# Designing a nanobody against a DUF2922 protein

The target is a DUF2922 domain-containing protein from Lactobacillales.

Target sequence: MTHHTFVEKKLHLRFKGSDRKTKNLIISRPKDKLKKDSANIAMESIIGAKLFEKDGVQLYEGRRDAYYKTRRVDVFL

Starting nanobody, numbered sequentially along its chain: QLQLVESGGGLVQAGGSMRLSCAASRNVDFNVVGWHRQAPGKQRELVAKIEDGRINYADSVKGRFTISRDNTKNTVYLQMNSLKVEDTAVYYCAALSYELVHAYWGQGTQVTVSS

Backbone model:
């Protein structure tokens, strides 16, 4: 049995929906080192495309923030 | 620069059919694709989308419009049947790539349904 490590890095783009609640768009294979300006441009493009509505709510109407979330699993058995 | 280009619009009589196409200028895997329309004096509305294999339609077009895609041609289609004067609008395609972390939309194509 071999030891190995799994690392999962995901980009979280948080938006405000038309219902004023936070909506999270998660990108599983993000570009590393996405800078503030590039993230803002990306989020504005997603808002402008208006591809996301559920039950009368526009999911991505405004920007909130963006962050990377990293999950590490060390399998030792 | 990646571009989306709509085609297939024009003039059609009520009850007729028309097929719109939206081609990407280069080979990109889009995770969400869709069509919007904007009639004169109205807000832009989502007509149809494909998101992770799930298809959704606006209630006003269900049963008359069909969205599809051909990944080998990087093209998204909107088949419009049983057209009504109320379907008259500029139709825009839009697409989101998770890999590029970016969404795109085209310049629009006019669809005019005459009575």
């Amino acid at each position: 049995m071999t030891h190995h490590t799994f690392v999962e890095k995901k980009l979280h783009l948080r938006f405000k929906g038309s219902d004023r609640k936070t909506k999270n768009l998660i990108i599983s294979r993000p570009k590393d080192k996405l800078k503030k300006d590039s993230a803002n441009i990306a989020m504005e493009s997603i808002i402008g495309a208006k591809l996301f509505e559920k039950d009368g709510v526009q999911l991505y109407e405004g920007r909130r923030d963006a962050y990377y979330k990293t999950r590490r699993v060390d399998v030792f058995l | 620069q990646l571009q989306l280009v709509e085609s297939g619009g024009g003039l059609v009589q009520a009850g007729g059919s028309m097929r719109l196409s939206c081609a990407a200028s280069r080979n990109v895997d889009f995770n969400v694709v869709g069509w919007h329309r904007q009639a004169p004096g109205k807000q832009r509305e989502l007509v149809a989308k494909i998101e992770d294999g799930r298809i959704n339609y606006a209630d006003s077009v269900k049963g008359r419009f069909t969205i599809s895609r051909d990944n080998t041609k990087n093209t998204v289609y909107l088949q419009m049947n049983s057209l009504k004067v109320e379907d008259t609008a500029v139709y825009y395609c839009a697409a989101l790539s998770y890999e590029l972390v970016h969404a795109y939309w085209g310049q629009g194509t006019q669809v005019t349904v005459s009575s």

All structures and binding effects here are predictions from modelled interfaces, not measurements.

## CDR1, CDR2 and their CDR3 neighbours

The first candidate swaps the nanobody's G to Y at position 34, in CDR1, and L to Q at position 100, in CDR3. The old residues only graze target L51 and K31, respectively. Predicted binding goes down sharply, so the starting design remains the parent, the sequence that receives the next swaps. No reliable complex emerges. Tyrosine may need room that glycine does not, though either swap could be responsible.

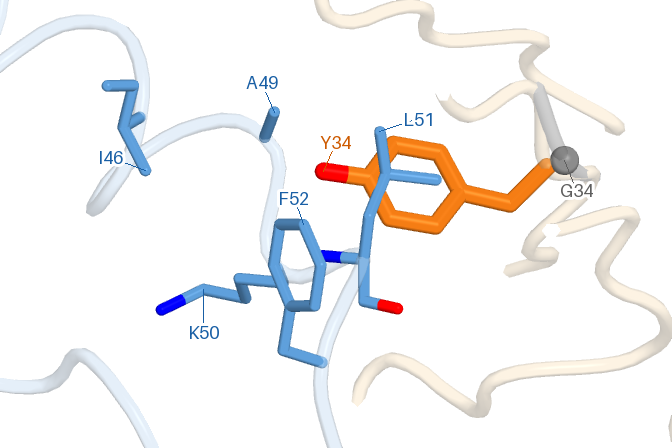
G to Y at position 34, overlaid on the parent's pose, with the old residue gray, the new one orange, and target residues including L51 and F52 blue. These views use one predicted model apiece and draw its polar contacts as dashes; the text follows the consensus of the predictions, so the two can differ.

Next come V to Y at position 32 and H to L at position 102. The valine rests on target L51 and F52, the histidine on the helix residues I41 and S45. Binding-wise, this variant is predicted to be badly impaired. Its placement is uncertain, but tyrosine may crowd a snug hydrophobic contact, while leucine gives up a flat, polar ring.

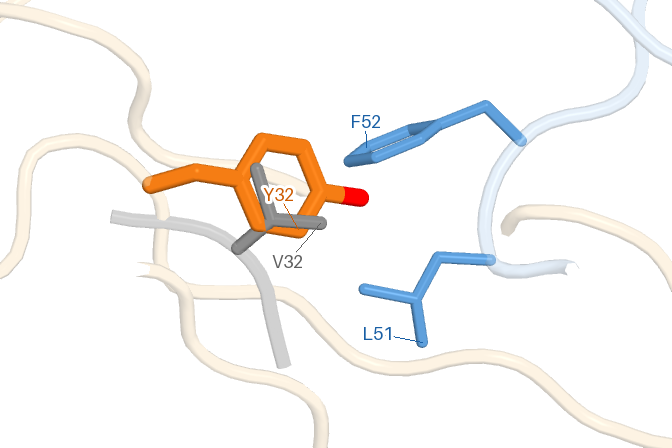
V to Y at position 32, beside target L51 and F52.

H to L at position 102 is now paired with E to M at position 51, where the CDR2 glutamate lies against target F52. Modelled recognition of the target is far poorer than in the parent, with no dependable contacts to inspect. The recurring leucine raises the suspicion that the target's I41 and S45 prefer a ring, but that swap is not tested alone.

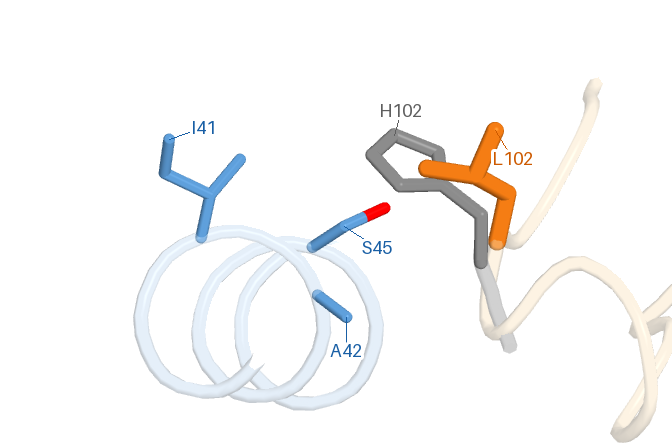
H to L at position 102, facing target I41, A42 and S45.

This candidate changes E to L at position 99 and V to P at position 101. The glutamate just brushes target K31, whereas the valine nestles among target L11, I27, L34 and A42. Computed binding falls steeply, and no clear bound arrangement appears. Proline restricts the backbone, so it could bend CDR3 away from this hydrophobic patch.

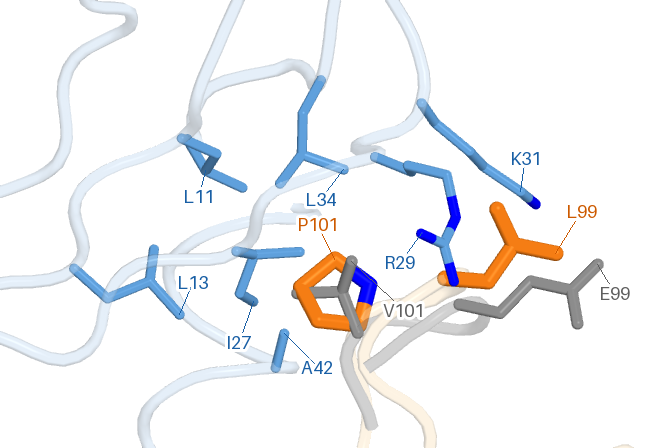
V to P at position 101 and E to L at position 99, near target L11, I27, K31 and L34.

Two CDR3 alanines change together, A to I at position 95 and A to Q at position 103. The first skims target L51; the second sits on target S45 and I46, with its backbone hydrogen-bonded to S45. Binding is predicted to be severely impaired, and the geometry is unresolved. A backbone that approaches the helix so closely may leave little space for glutamine.

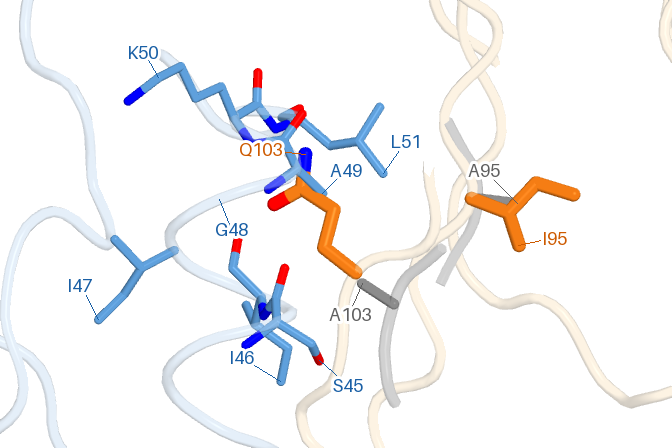
A to Q at position 103 and A to I at position 95, overlaid near target S45, I46 and L51.

The next swaps are K to R at position 49, in CDR2, and Y to V at position 98, in CDR3. The lysine hydrogen-bonds to the backbone of target L51, and the tyrosine covers the target's strand residues L25 and I27. Expected recognition is much poorer than the parent's, without a trustworthy pose. Arginine keeps the charge but alters hydrogen-bond geometry, and valine may be too short to cover the strand.

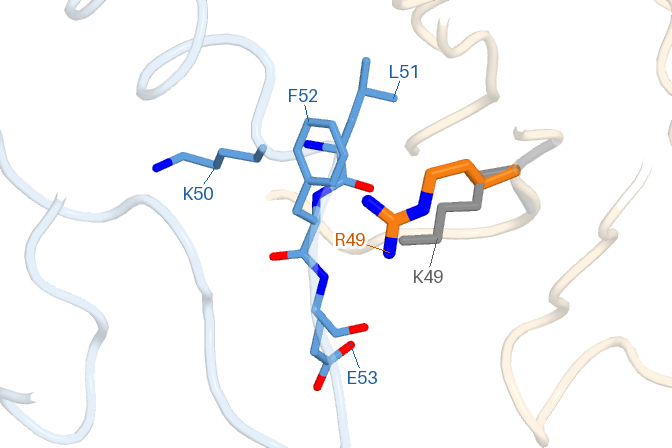
K to R at position 49, overlaid beside target K50, L51 and F52.

## The hydrophobic patch beside the target helix

Adjacent residues now change, V to I at position 101 and H to Y at position 102. In the parent, the valine meets target L11, I27, L34 and A42, and the histidine meets target I41 and S45. Predicted binding goes up, and this candidate becomes the parent, carrying both swaps forward.

The isoleucine keeps target L11, I27 and L34 but loses A42, which the tyrosine picks up alongside I41 and S45. A larger ring plausibly covers more of the helix while retaining a polar group. Because the swaps arrive together, the gain belongs to the pair.

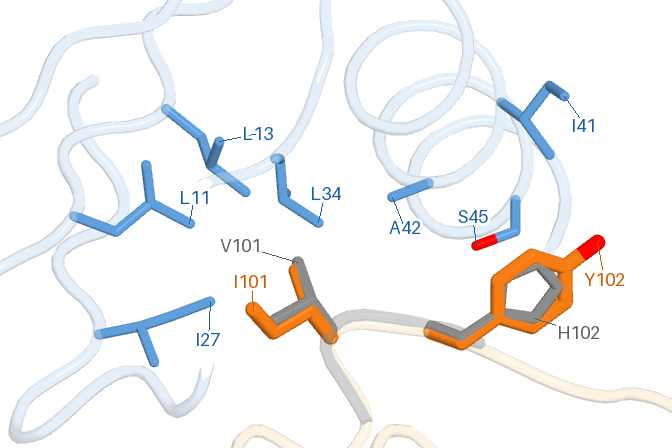
V to I at position 101 and H to Y at position 102, against target L11, I27, L34, I41, A42 and S45.

The same sites then take I to G at position 101 and Y to R at position 102, replacing the residues on the hydrophobic patch and the helix. Binding-wise, the variant is heavily impaired in the prediction, and it finds no convincing position. Glycine would leave the patch uncovered, and arginine would bring a charge close to the target's nonpolar I41 and A42.

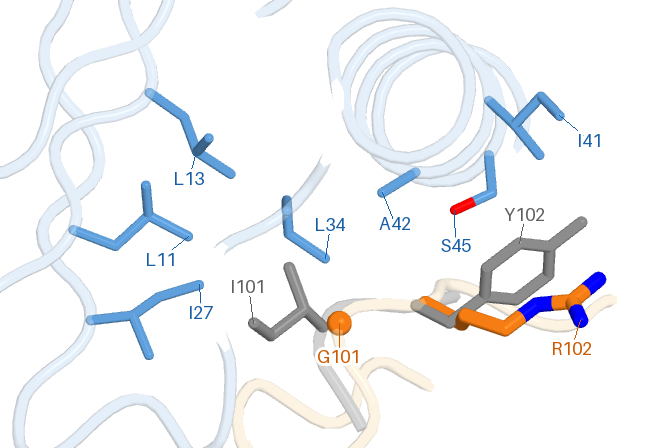
I to G at position 101 and Y to R at position 102, overlaid near target I27, L34, I41 and A42.

## Around the target's L51 and F52 loop

Here the swaps are G to W at position 34 and K to L at position 49. Both old residues face target L51, the glycine touching it lightly and the lysine bonding to its backbone. Computed recognition is far below the parent's. The new contacts cannot be established, but leucine's side chain cannot donate that hydrogen bond, and tryptophan may obstruct the loop.

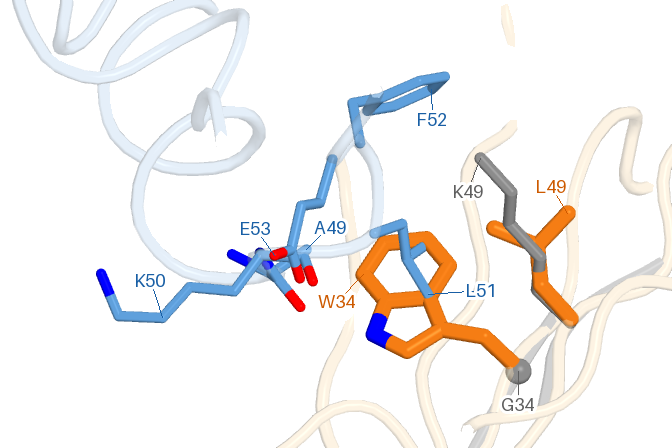
K to L at position 49 and G to W at position 34, overlaid beside target K50, L51 and F52.

Another candidate combines A to Y at position 94 with A to Q at position 103. In this parent, the first alanine contacts target A49 and L51, and the second lies against target S45 and I46. Modelled binding drops a long way, leaving no credible complex. Both swaps add bulk where the proteins already meet, so crowding is a reasonable guess.

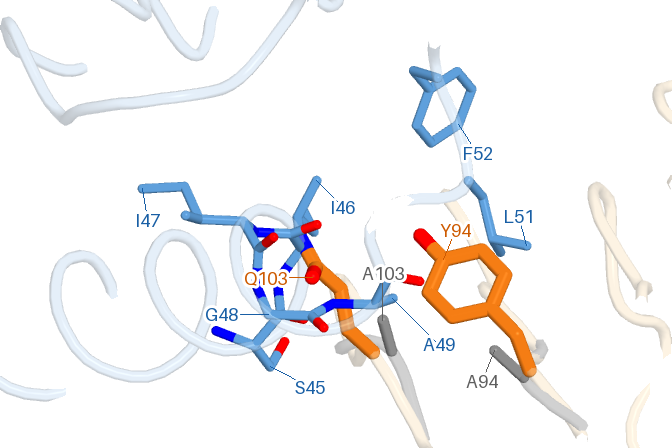
A to Q at position 103 and A to Y at position 94, overlaid near target S45, I46, A49 and L51.

G to I at position 34 comes with I to V at position 101. The glycine lies at the edge of target L51, and the isoleucine touches target L11, I27 and L34. Predicted binding is greatly impaired, with no settled pose. Since the starting design accommodates valine at position 101, bulk at position 34 is the likelier problem, consistent with the tyrosine and tryptophan candidates there.

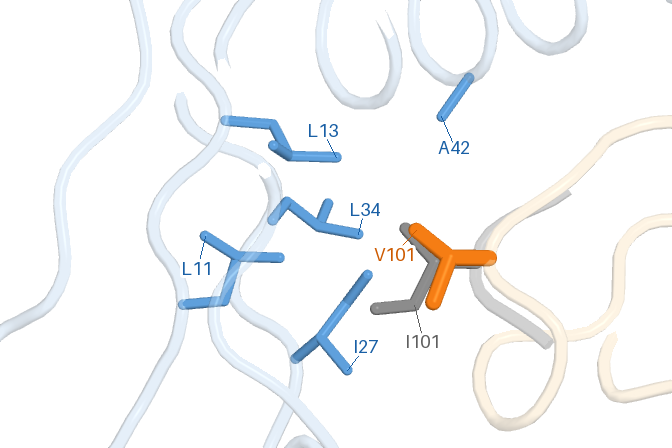
I to V at position 101, overlaid among target L11, I27, L34 and A42.

Next are V to W at position 32 and L to R at position 96. The valine leans on target L51 and F52, the leucine on target I46 and F52. Recognition is expected to be much weaker than in the parent. The complex is too uncertain to read, but burying arginine among nonpolar groups is usually costly, and tryptophan may not fit.

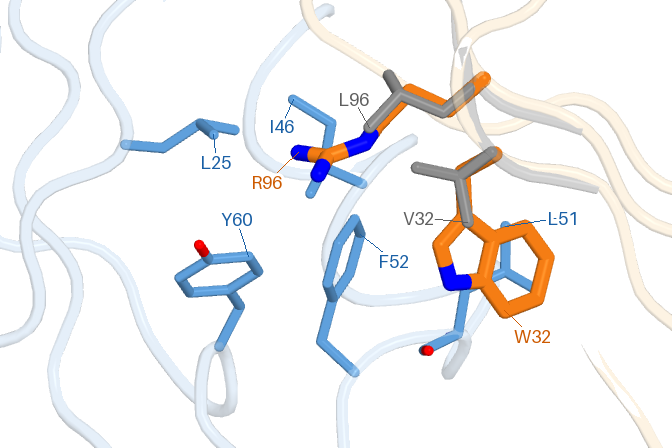
L to R at position 96 and V to W at position 32, overlaid near target I46, L51 and F52.

## Across the target's strands and loops

This candidate carries Y to F at position 98 and I to G at position 101. The tyrosine lies over target L25 and I27, and the isoleucine over target L11, I27 and L34. Computed binding goes down markedly, and no reliable placement is found. Losing the whole isoleucine side chain seems the larger disturbance, although the tyrosine hydroxyl could matter too.

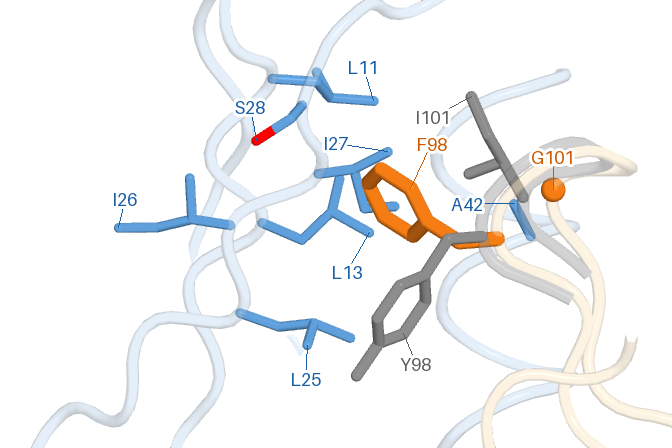
Y to F at position 98 and I to G at position 101, overlaid near target L11, L25 and I27.

Now A to Y at position 95 joins Y to W at position 98. The alanine scarcely reaches target L51, while the tyrosine rests on target L25 and I27. Binding-wise, the prediction is a strongly impaired variant with an undefined interface. Either larger side chain might distort CDR3.

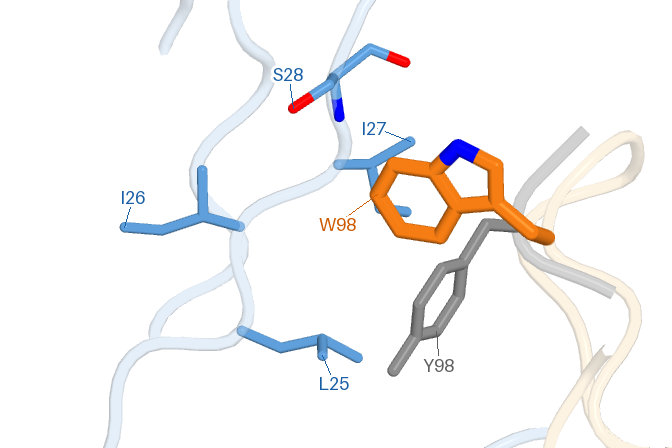
Y to W at position 98, overlaid beside target L25, I26 and I27.

The next pair is V to I at position 32 and L to I at position 96. Both old residues touch target F52, with the valine also on L51 and the leucine on I46. Predicted recognition is far poorer than the parent's, and there are no dependable contacts to explain it. One swap adds a carbon and the other moves a branch, which suggests that shape matters here as well as hydrophobicity.

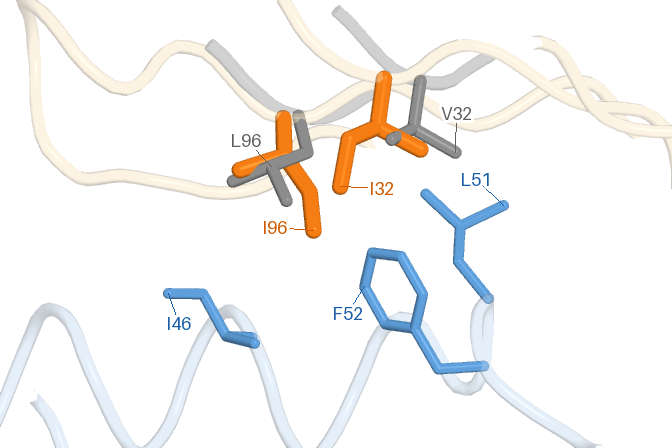
L to I at position 96 and V to I at position 32, around target I46, L51 and F52.

A to V at position 94 is then combined with I to V at position 101. The alanine contacts target A49 and L51, and the isoleucine contacts target L11, I27 and L34. Modelled binding goes up, making this the new parent, with both valines and the earlier tyrosine at position 102.

Binder V94 keeps the alanine's partners, perhaps filling the space more fully, and binder V101 regains target A42. Elsewhere, binder E99 gains a backbone-to-backbone hydrogen bond with target K31, while binder A103 and W105 lose their packing against target I46 and S45, respectively. The improvement may reflect a small resettling of CDR3 and cannot be assigned to either swap alone.

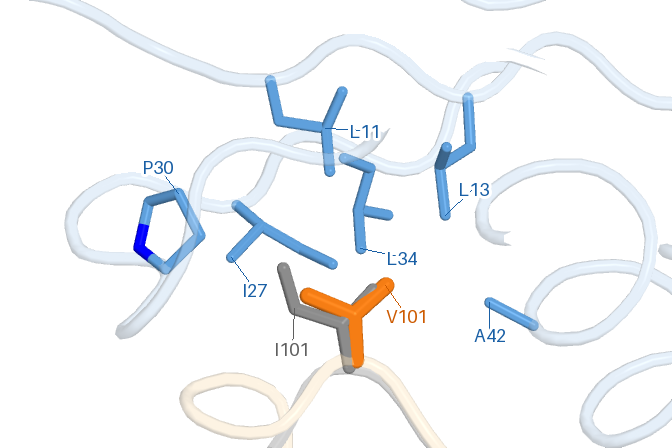
I to V at position 101, among target L11, I27, L34 and A42.

From this parent come V to W at position 32 and Y to L at position 98. The valine sits on target L51 and F52, the tyrosine on target L25 and I27. Expected binding is badly impaired, and the nanobody cannot be placed with confidence. Tryptophan may overfill the loop contact, while leucine lacks the broad face that tyrosine offers the strand.

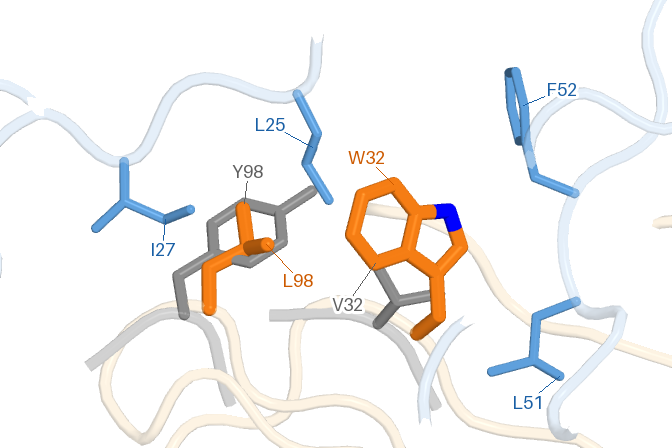
Y to L at position 98 and V to W at position 32, with target L25, I27, L51 and F52.

Another candidate makes L to D at position 100 and V to I at position 101. In the current parent, the leucine lies against target K31, and the valine meets target L11, I27, L34 and A42. Computed recognition is much poorer than the parent's.

The aspartate holds no steady contact, and the isoleucine retains only target L34. Binder E99 forms a salt bridge with target K31 but loses its backbone hydrogen bond there. Isoleucine fits this patch in an earlier parent, so the loss probably depends on its surroundings, such as a loop shifted by the aspartate. A new salt bridge need not repay lost packing.

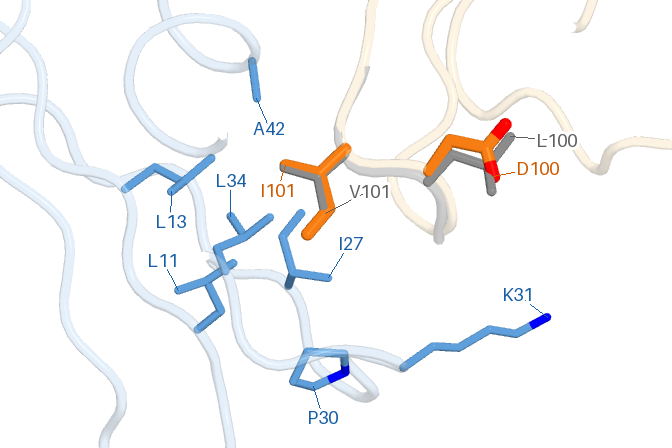
V to I at position 101 and L to D at position 100, near target L11, I27, K31 and L34.

K to G at position 49 is paired with Y to F at position 98. The lysine bonds to the backbone of target L51, and the tyrosine covers target L25 and I27. Predicted binding falls far, with no well-defined complex. Glycine cannot supply the lysine's hydrogen bond, a plausible cause, though the missing hydroxyl may also contribute.

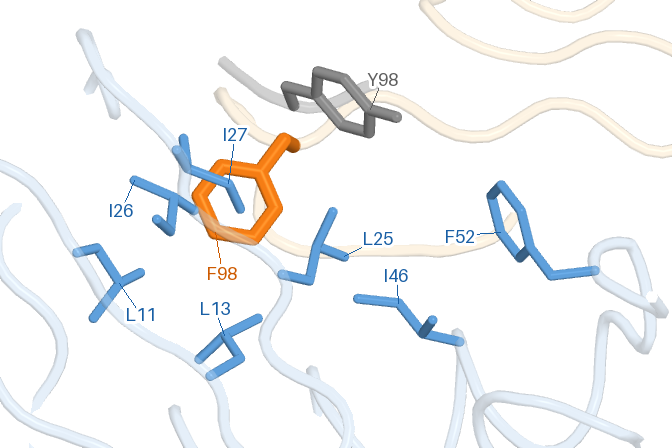
Y to F at position 98, overlaid near target L25 and I27.

## The whole interface

The best design differs from the start by A to V at position 94 and H to Y at position 102. It is predicted to bind far better than the start, with moderate confidence in the modelled interface.

Final sequence: QLQLVESGGGLVQAGGSMRLSCAASRNVDFNVVGWHRQAPGKQRELVAKIEDGRINYADSVKGRFTISRDNTKNTVYLQMNSLKVEDTAVYYCVALSYELVYAYWGQGTQVTVSS

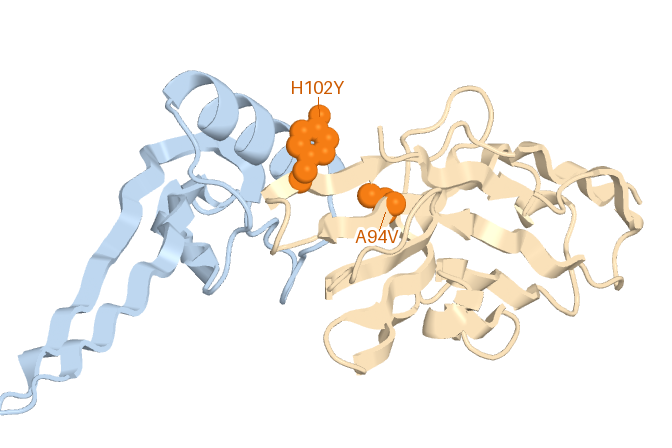
The final complex, with the target pale blue, the binder pale orange and the side chains that differ from the start as orange spheres.

The predictions favor a closely fitted, mostly hydrophobic CDR3. That means valine at position 101 for the patch of target L11, I27, L34 and A42, tyrosine at 102 along the helix, and tyrosine at 98 over the strand. Around target L51 and F52, they favor the binder's aliphatic V32, V94 and L96. Binder H36, K49 and E99 hydrogen-bond to the target's backbone, and the backbone of the small binder A103 bonds to target S45.

They disfavor candidates that add bulk at binder positions 32, 34, 95 or 103, put a ring at 94, introduce charge at 96, 100 or 102, place glycine or proline at 101, or replace K49 or Y98. Every candidate carries two swaps, so these preferences remain inferences. Overall, the predictions favor modestly enlarging the side chains at 94 and 102 while preserving the packing and hydrogen bonds around them.